Interviewer: Which surface does this nanobody cover on its target, the cyclophilin-like domain-containing protein from Gallibacterium salpingitidis?

The target sequence is: MKIEIDIERTQQKVIATLAEDNPSALAFYQQLPLTLTLKDYAGAEKISPALLKPLPSNTNGYEGKQGDITYYAPWGNLAIFYRDSAVGYATGLIYLGKVEQNLAALDNLNGEKVTIRQVK

The starting nanobody is: QVQLQESGGGLVQAGGSLRLSCAVSGSISGIVVMDWYRQAPGKQRELVASLRSFGTTDYADSVKGRFTITRDNAKNTVYLQMNSLKPEDTAVYYCHALKKLGEFTRDAYEYWGQGTQVTVSS

Computed backbone of the complex, before any changes:
């Protein structure tokens, strides 16, 4: 499942792929398009506010790696890792997919709007 | 509960060097990241250098090869050695700490120092 993240201020586009055999990734894909404000977290991630429609989740854990697109169930938000996780393994962090192109466009975002769309 | 005190800022000519210090005190158990951020006038605060638990370091591309982050555990102090300074490095530099609230959680507190001014003249 291919998606595009459009950065409002810079007009740059980030291309990513969501895992197709993942119920959380499918549910996220089906909610697109979304306009979200991303802010920096821990010098490693760009995180959204809580999503209006929570994704299916579980209590399994994951450690985010550079390029990962994830959902953190306890906060109900997206986290996009532009660097390896600073906080490490976390229960309730769910892998959704990964950035394929132009990850560096995210490096300087803080408090900025993006629109996430399906690529058809 | 965590106090961060920066020092070592000032005025320096281009090509010069400064070493910033960040003294860490209070309830320091659970700190997993110590960072330096900077904010120039009219710009967003940006990450400059990061020092993680177990010694992993990372740097913004604009400072790689010029800046080095280190820690003295005996003094609970983190340093930023800044070499080959450029006018573009002019900013307020902030020490930042991330303290985890538990194992296997993303719940954490962030602590900020008051900042120290670095001014690089041409």
């Amino acid at each position: 499942m291919k998606i595009e993240i459009d950065i409002e201020r810079t007009q740059q586009k980030v291309i990513a792929t969501l895992a197709e055999d993942n119920p959380s990734a499918l549910a996220f894909y089906q909610q697109l398009p979304l306009t979200l404000t991303l802010k920096d977290y821990a010098g490693a991630e760009k995180i959204s506010p809580a999503l209006l429609k929570p994704l299916p989740s579980n209590t399994n854990g994951y450690e985010g790696k550079q390029g990962d697109i994830t959902y953190y169930a306890p906060w109900g938000n997206l986290a996009i890792f532009y660097r390896d996780s600073a906080v490490g393994y976390a229960t309730g962090l769910i892998y959704l997919g990964k950035v394929e192109q132009n990850l560096a466009a995210l490096d300087n975002l803080n408090g900025e709007k993006v629109t996430i769309r399906q690529v058809k | 509960q965590v106090q961060l005190q920066e020092s070592g800022g000032g005025l320096v000519q281009a090509g010069g060097s400064l070493r910033l210090s960040c003294a860490v005190s209070g309830s320091i158990s659970g700190i997993v990241v110590m960072d330096w951020y900077r904010q120039a006038p009219g710009k967003q605060r940006e990450l400059v250098a990061s020092l993680r638990s177990f010694g992993t370091t990372d740097y913004a591309d604009s400072v790689k090869g010029r800046f080095t982050i280190t820690r003295d555990n005996a003094k609970n102090t983190v340093y930023l050695q800044m070499n080959s300074l450029k006018p573009e490095d002019t900013a307020v530099y902030y020490c930042h700490a991330l303290k985890k609230l538990g194992e296997f959680t993303r719940d954490a507190y962030e602590y900020w120092g008051q900042g120290t001014q670095v001014t690089v003249s041409s």

Designer: It covers a patch of strands and loops, including the target's aromatic Y41, Y72 and Y89, acidic E45 and the loop from R83 to V87, plus W75 on a helix. All structures and outcomes here are computed predictions, not measurements. Numbering runs sequentially along each chain, without an antibody scheme. Each candidate is compared with the working design, and its edits carry forward only if it does better.

Interviewer: Is binding worse or better with Y to F at position 59 and F to I at position 104?

Designer: Worse, as predicted. Binder Y59 in CDR2 only grazes target R83, while F104 in CDR3 lies against target Y89 and shares a backbone hydrogen bond with T91. The candidate has no reliable pose, so the cause stays open.

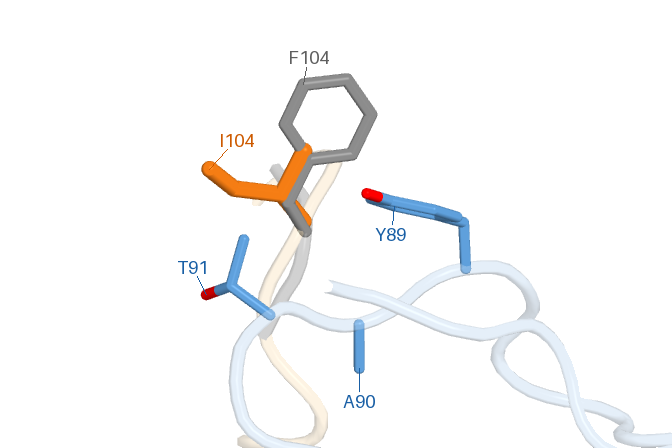
F to I at position 104, with the old side chain gray, the new one orange, and target Y89, A90 and T91 blue. In every panel, a dashed line is a polar contact in that particular model; the text follows the consensus of the predictions, so the two can differ.

Interviewer: Will R to Y at position 52 and D to I at position 107 let the binder engage more strongly?

Designer: No, far less strongly in the prediction. Binder R52 hydrogen-bonds to the target backbone at D84 and S85, and binder D107 to target W75. Isoleucine's side chain cannot hydrogen-bond, which may matter, but no dependable pose emerges.

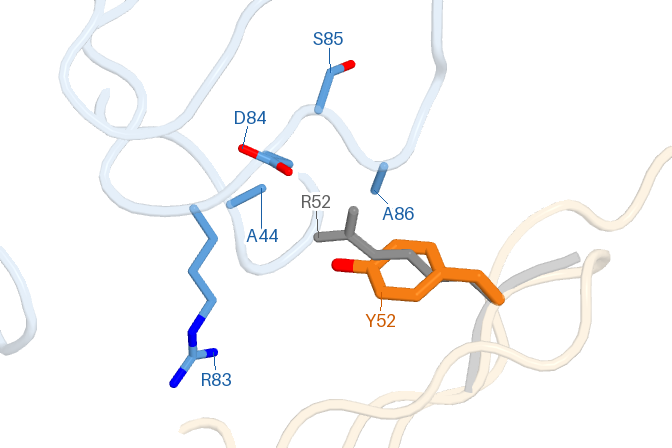
R to Y at position 52, overlaid on the earlier pose near target D84, S85 and A86.

Interviewer: Would V to I at position 32 with D to N at position 58 be preferred over the working design?

Designer: Yes, it is predicted to bind better, and both edits carry forward. In CDR1, V32 skims target A86, whereas the longer isoleucine rests against V87. Binder N58 trades a salt bridge with target R83 for hydrogen bonds to R83 and the G43 backbone. Either edit could supply the gain.

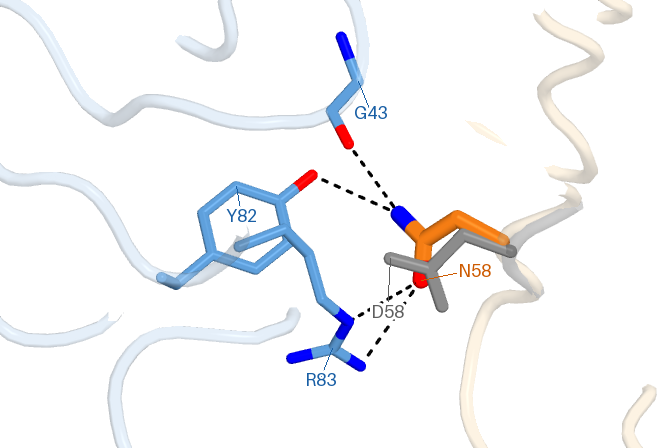
D to N at position 58, with the old binder overlaid on the new pose, near target G43, Y82 and R83.

Interviewer: Tell me plainly whether R to N at position 52 with L to Q at position 98 helps or harms.

Designer: It greatly harms predicted binding. Binder N52 still touches target A86 but loses the bonds to D84 and S85. Binder Q98 stays against target Y41 and bonds to the A42 backbone. Binder D35 also ends up near target D40, so repulsion between acids may contribute.

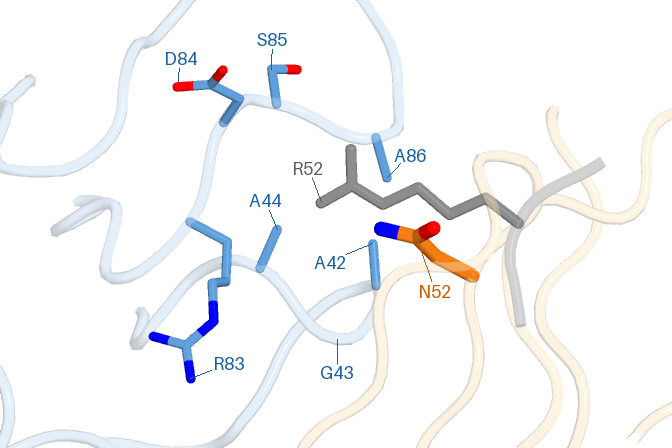
R to N at position 52, near target A42, D84, S85 and A86.

Interviewer: Do F to L at position 104 and R to K at position 106 enhance binding?

Designer: No, they reduce modelled binding. Both positions keep their contacts, including the salt bridge from 106 to target E45, so these explain little. Elsewhere, binder N58 loses target G43, and binder L98 loses target Y41.

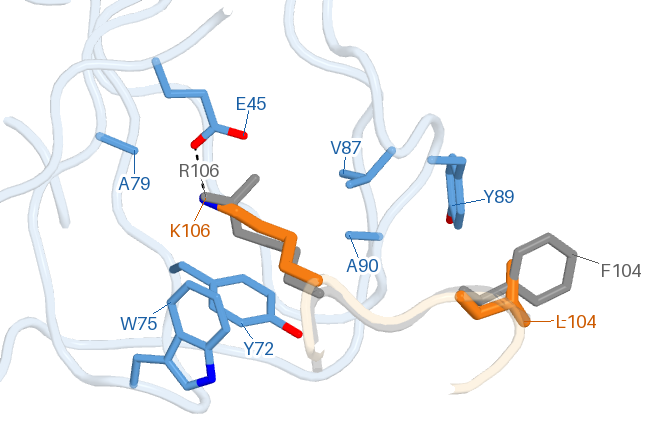
R to K at position 106 and F to L at position 104, near target E45, Y72, W75 and Y89.

Interviewer: Is the binder improved by K to M at position 100 and R to W at position 106?

Designer: It appears not; predicted binding worsens sharply, with no trustworthy pose. Binder K100 bonds to the target's V87 backbone, and R106 pairs with target E45 while lying against Y72 and W75. Both replacements remove a positive charge, probably sacrificing those polar contacts.

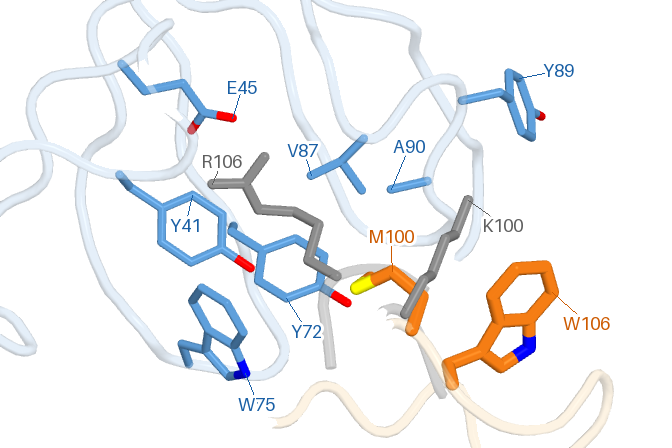
R to W at position 106 and K to M at position 100, overlaid on the earlier pose near target E45, W75 and V87.

Interviewer: Is binding worse or better with S to G at position 50 and F to Y at position 104?

Designer: The prediction is worse. Glycine gives up serine's faint contact with target A42 and G43, while tyrosine keeps phenylalanine's contacts with target Y89 and T91. Such small differences don't explain the decline.

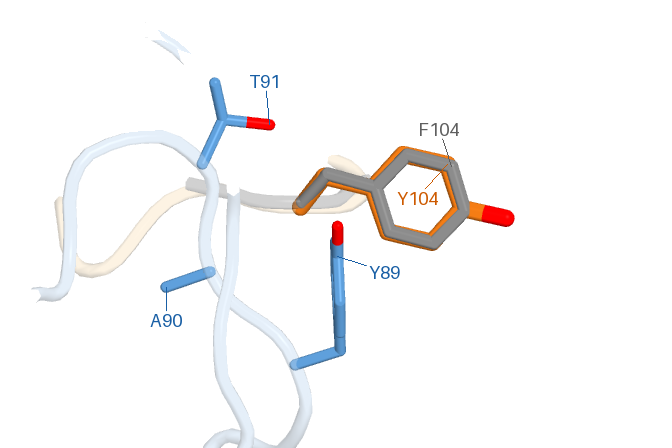
F to Y at position 104, beside target Y89, A90 and T91.

Interviewer: Will S to Q at position 50 and T to L at position 105 strengthen engagement?

Designer: No, it is expected to be much weaker. Binder S50 only brushes the target, as does T105 near target Y72 and V87. Larger side chains might crowd these places, though the candidate's pose is too uncertain to tell.

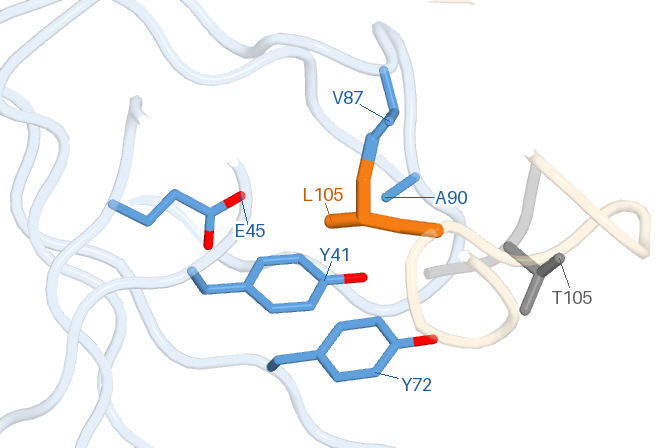
T to L at position 105, near target Y72, V87 and A90.

Interviewer: Would R to S at position 52 with R to L at position 106 be preferred?

Designer: No, the working design is predicted to bind far better. Serine lacks arginine's reach toward target D84 and S85, and leucine cannot form a salt bridge with E45. Without a credible pose, both explanations remain inferences.

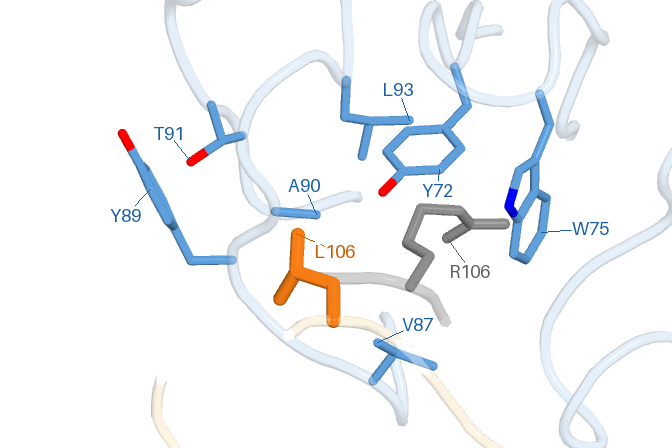
R to L at position 106, overlaid on the earlier pose near target Y72, W75 and A90.

Interviewer: Do S to R at position 50 and T to S at position 105 help or harm?

Designer: They harm computed binding. Binder R50 gains a hydrogen bond to the target's A42 backbone, while S105 grazes only target Y72. Contacts elsewhere with target G43, A86 and N110 disappear, perhaps outweighing the new bond.

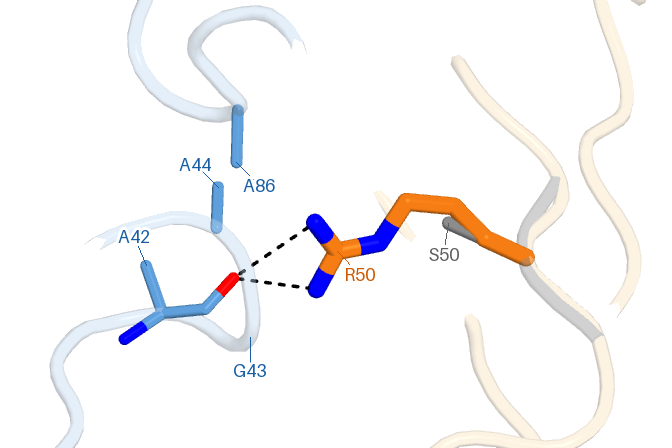
S to R at position 50, with the old binder overlaid on the new pose, near target A42, G43 and A86.

Interviewer: Does L to F at position 98 with K to S at position 100 enhance binding?

Designer: No, predicted binding drops steeply, and the candidate cannot be placed confidently. Binder L98 sits against target Y41 and A42, where a ring might fit poorly. Serine is probably too short to keep lysine's bond to target V87.

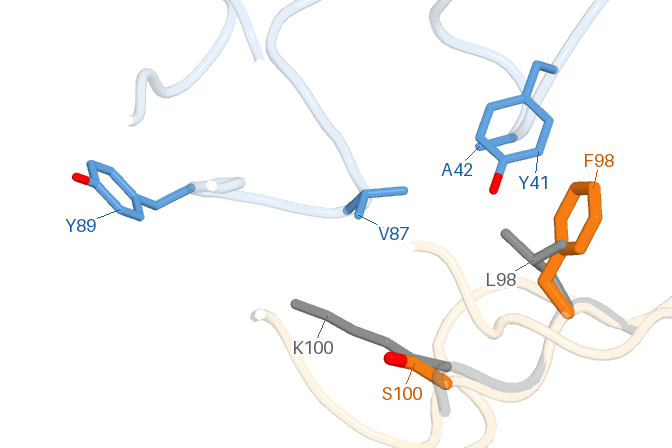
L to F at position 98 and K to S at position 100, overlaid on the earlier pose near target Y41, A42 and V87.

Interviewer: Is the binder improved by I to L at position 32 and F to L at position 104?

Designer: Apparently not; modelled binding is far worse, with no settled pose. Binder I32 and F104 rest on target V87 and Y89 respectively. Leucine is also hydrophobic, so shape may matter at one or both sites.

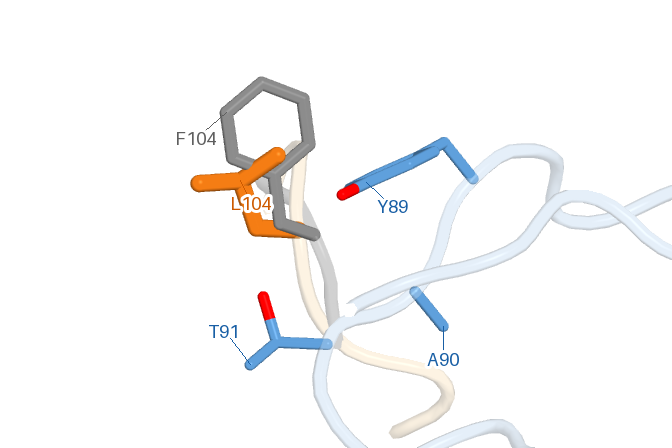
F to L at position 104, beside target Y89, A90 and T91.

Interviewer: Is binding worse or better with V to L at position 33 and R to W at position 106?

Designer: Far worse, by prediction. Binder V33 lightly touches target A42 and A86, while R106 holds the salt bridge to target E45. Tryptophan again accompanies an unreliable pose, suggesting that the charge matters, although neither candidate isolates it.

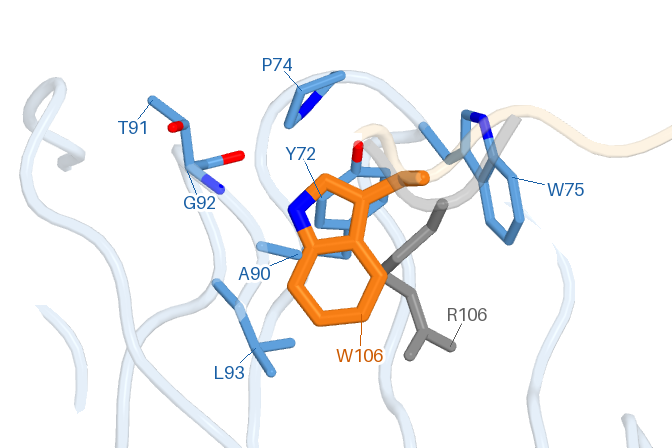
R to W at position 106, overlaid on the earlier pose near target Y72, W75 and A90.

Interviewer: Will R to N at position 52 and F to R at position 54 let it engage more strongly?

Designer: Yes, far more strongly in the prediction, and both edits join the working design. Binder F54 has no steady contact, but R54 lies against target D84 and A86 and bonds to the S85 backbone, taking over part of R52's role. Binder N52 now bonds to the target's A42 backbone.

The pose shifts too: binder L47 and S50 meet target L109, and N58 bonds to target D107 instead of G43, while binder I32 leaves target V87. Since N52 fares badly alongside Q98, its value seems to depend on its partners.

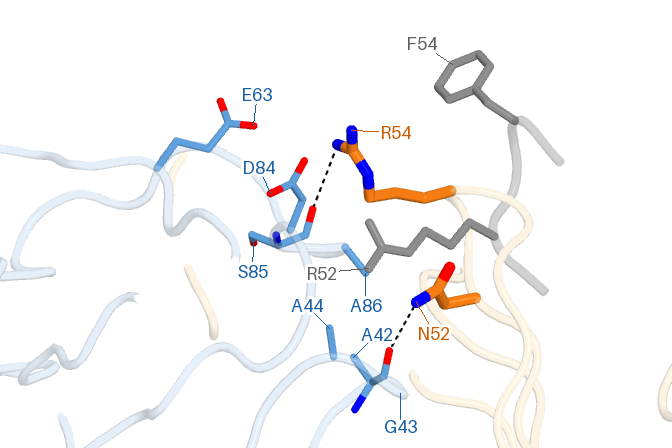
R to N at position 52 and F to R at position 54, near target A42, D84, S85 and A86.

Interviewer: Would Y to L at position 59 with L to G at position 98 be preferred?

Designer: No, the working design is expected to bind much better. In the shifted pose, binder Y59 shares a backbone hydrogen bond with target L109, whereas leucine merely brushes N108. Glycine at 98 has no side chain to lay against target Y41. Either loss could matter.

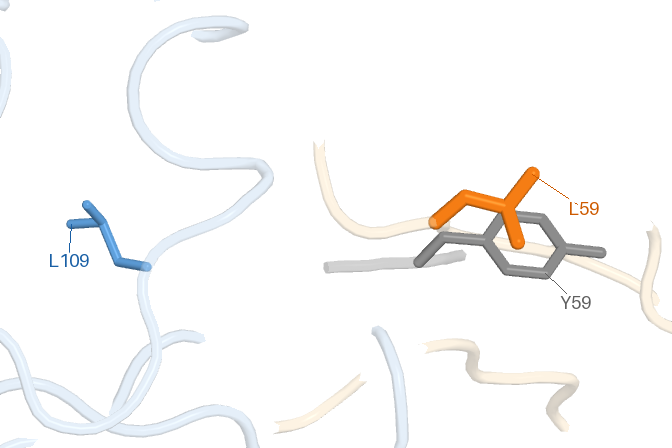
Y to L at position 59, beside target L109.

Interviewer: Plainly, do R to F at position 54 and T to R at position 56 help or harm?

Designer: They harm predicted binding. Phenylalanine loses arginine's hold on target D84 through A86, and binder N52 loses its contacts too. Like threonine, arginine at 56 only skims target R83, so a nearby charge seems no substitute.

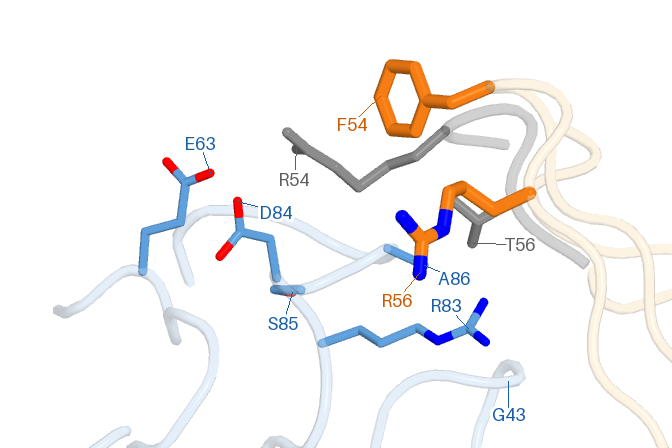
R to F at position 54 and T to R at position 56, near target R83, D84, S85 and A86.

Interviewer: Do V to F at position 33 and R to K at position 54 enhance binding?

Designer: No, they greatly reduce computed binding. Binder F33 adds target G43 to valine's contact with A42, but K54 finds no steady partner, and binder D35 approaches target D40. Lysine keeps the charge, so arginine's broad hydrogen-bonding tip may matter, or the new ring may disturb the fit.

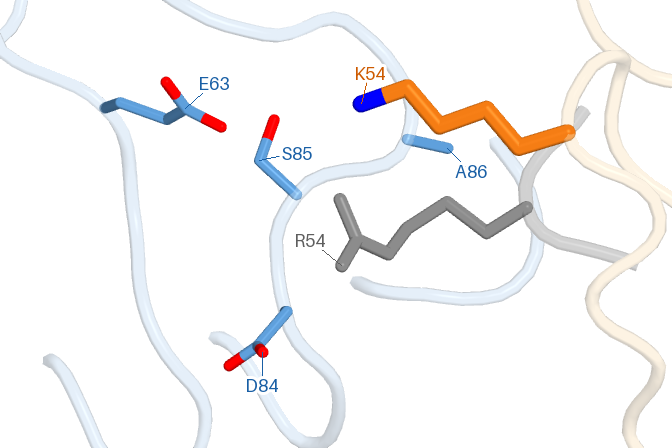
R to K at position 54, near target E63, D84, S85 and A86.

Interviewer: Is the binder improved by Y to V at position 59 and A to F at position 108?

Designer: It appears not; predicted binding is much worse. Where alanine grazes target Y41, phenylalanine rests against both Y41 and W75. But valine lacks the backbone bond to target L109, and binder N58 loses its bonds to target Y82 and D107. The added packing apparently cannot compensate.

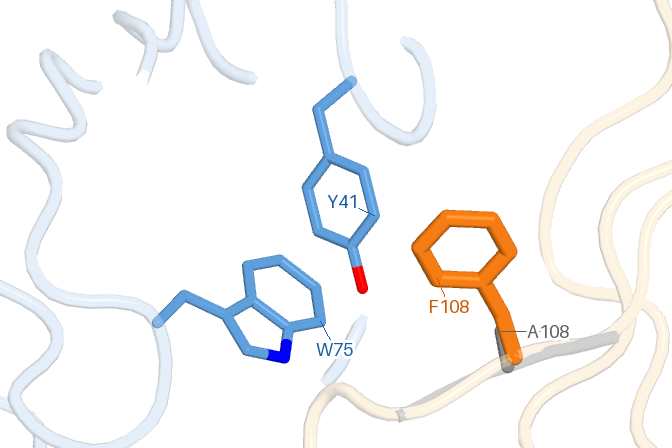
A to F at position 108, beside target Y41 and W75.

Interviewer: Which design comes out best overall?

Designer: The one carrying V to I at position 32, R to N at position 52, F to R at position 54 and D to N at position 58. It is predicted to bind far better than the start, with a confidently modelled interface.

Its sequence is: QVQLQESGGGLVQAGGSLRLSCAVSGSISGIIVMDWYRQAPGKQRELVASLNSRGTTNYADSVKGRFTITRDNAKNTVYLQMNSLKPEDTAVYYCHALKKLGEFTRDAYEYWGQGTQVTVSS

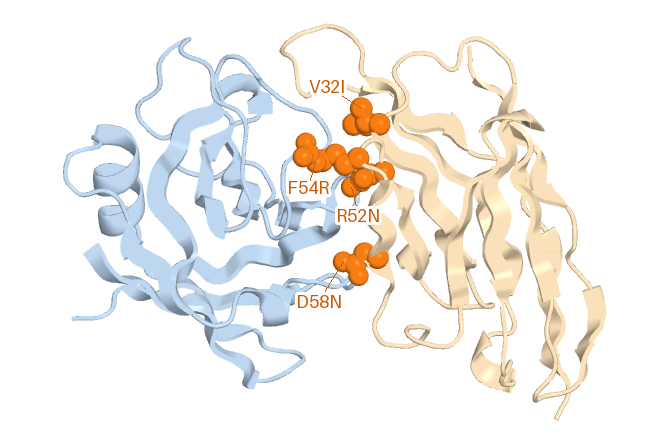
The whole final complex, target pale blue and binder pale orange, with side chains that differ from the start as orange spheres.

Interviewer: What does this target want from a binder?

Designer: In CDR2, the predictions favor hydrogen-bonding side chains: N52 for the target's A42 backbone, R54 for its S85 backbone, and N58 for its Y82 and D107. They also favor keeping binder Y59, whose backbone pairs with target L109.

In CDR3, they favor hydrophobic L98 against target Y41, long K100 reaching target V87, aromatic F104 against target Y89, positive R106 pairing with target E45, and binder D107 accepting a hydrogen bond from target W75.

They disfavor candidates that remove the charge at 106, replace arginine at 54 even with lysine, or bring binder D35 near target D40. Because the edits come in pairs, each single-position preference remains an inference.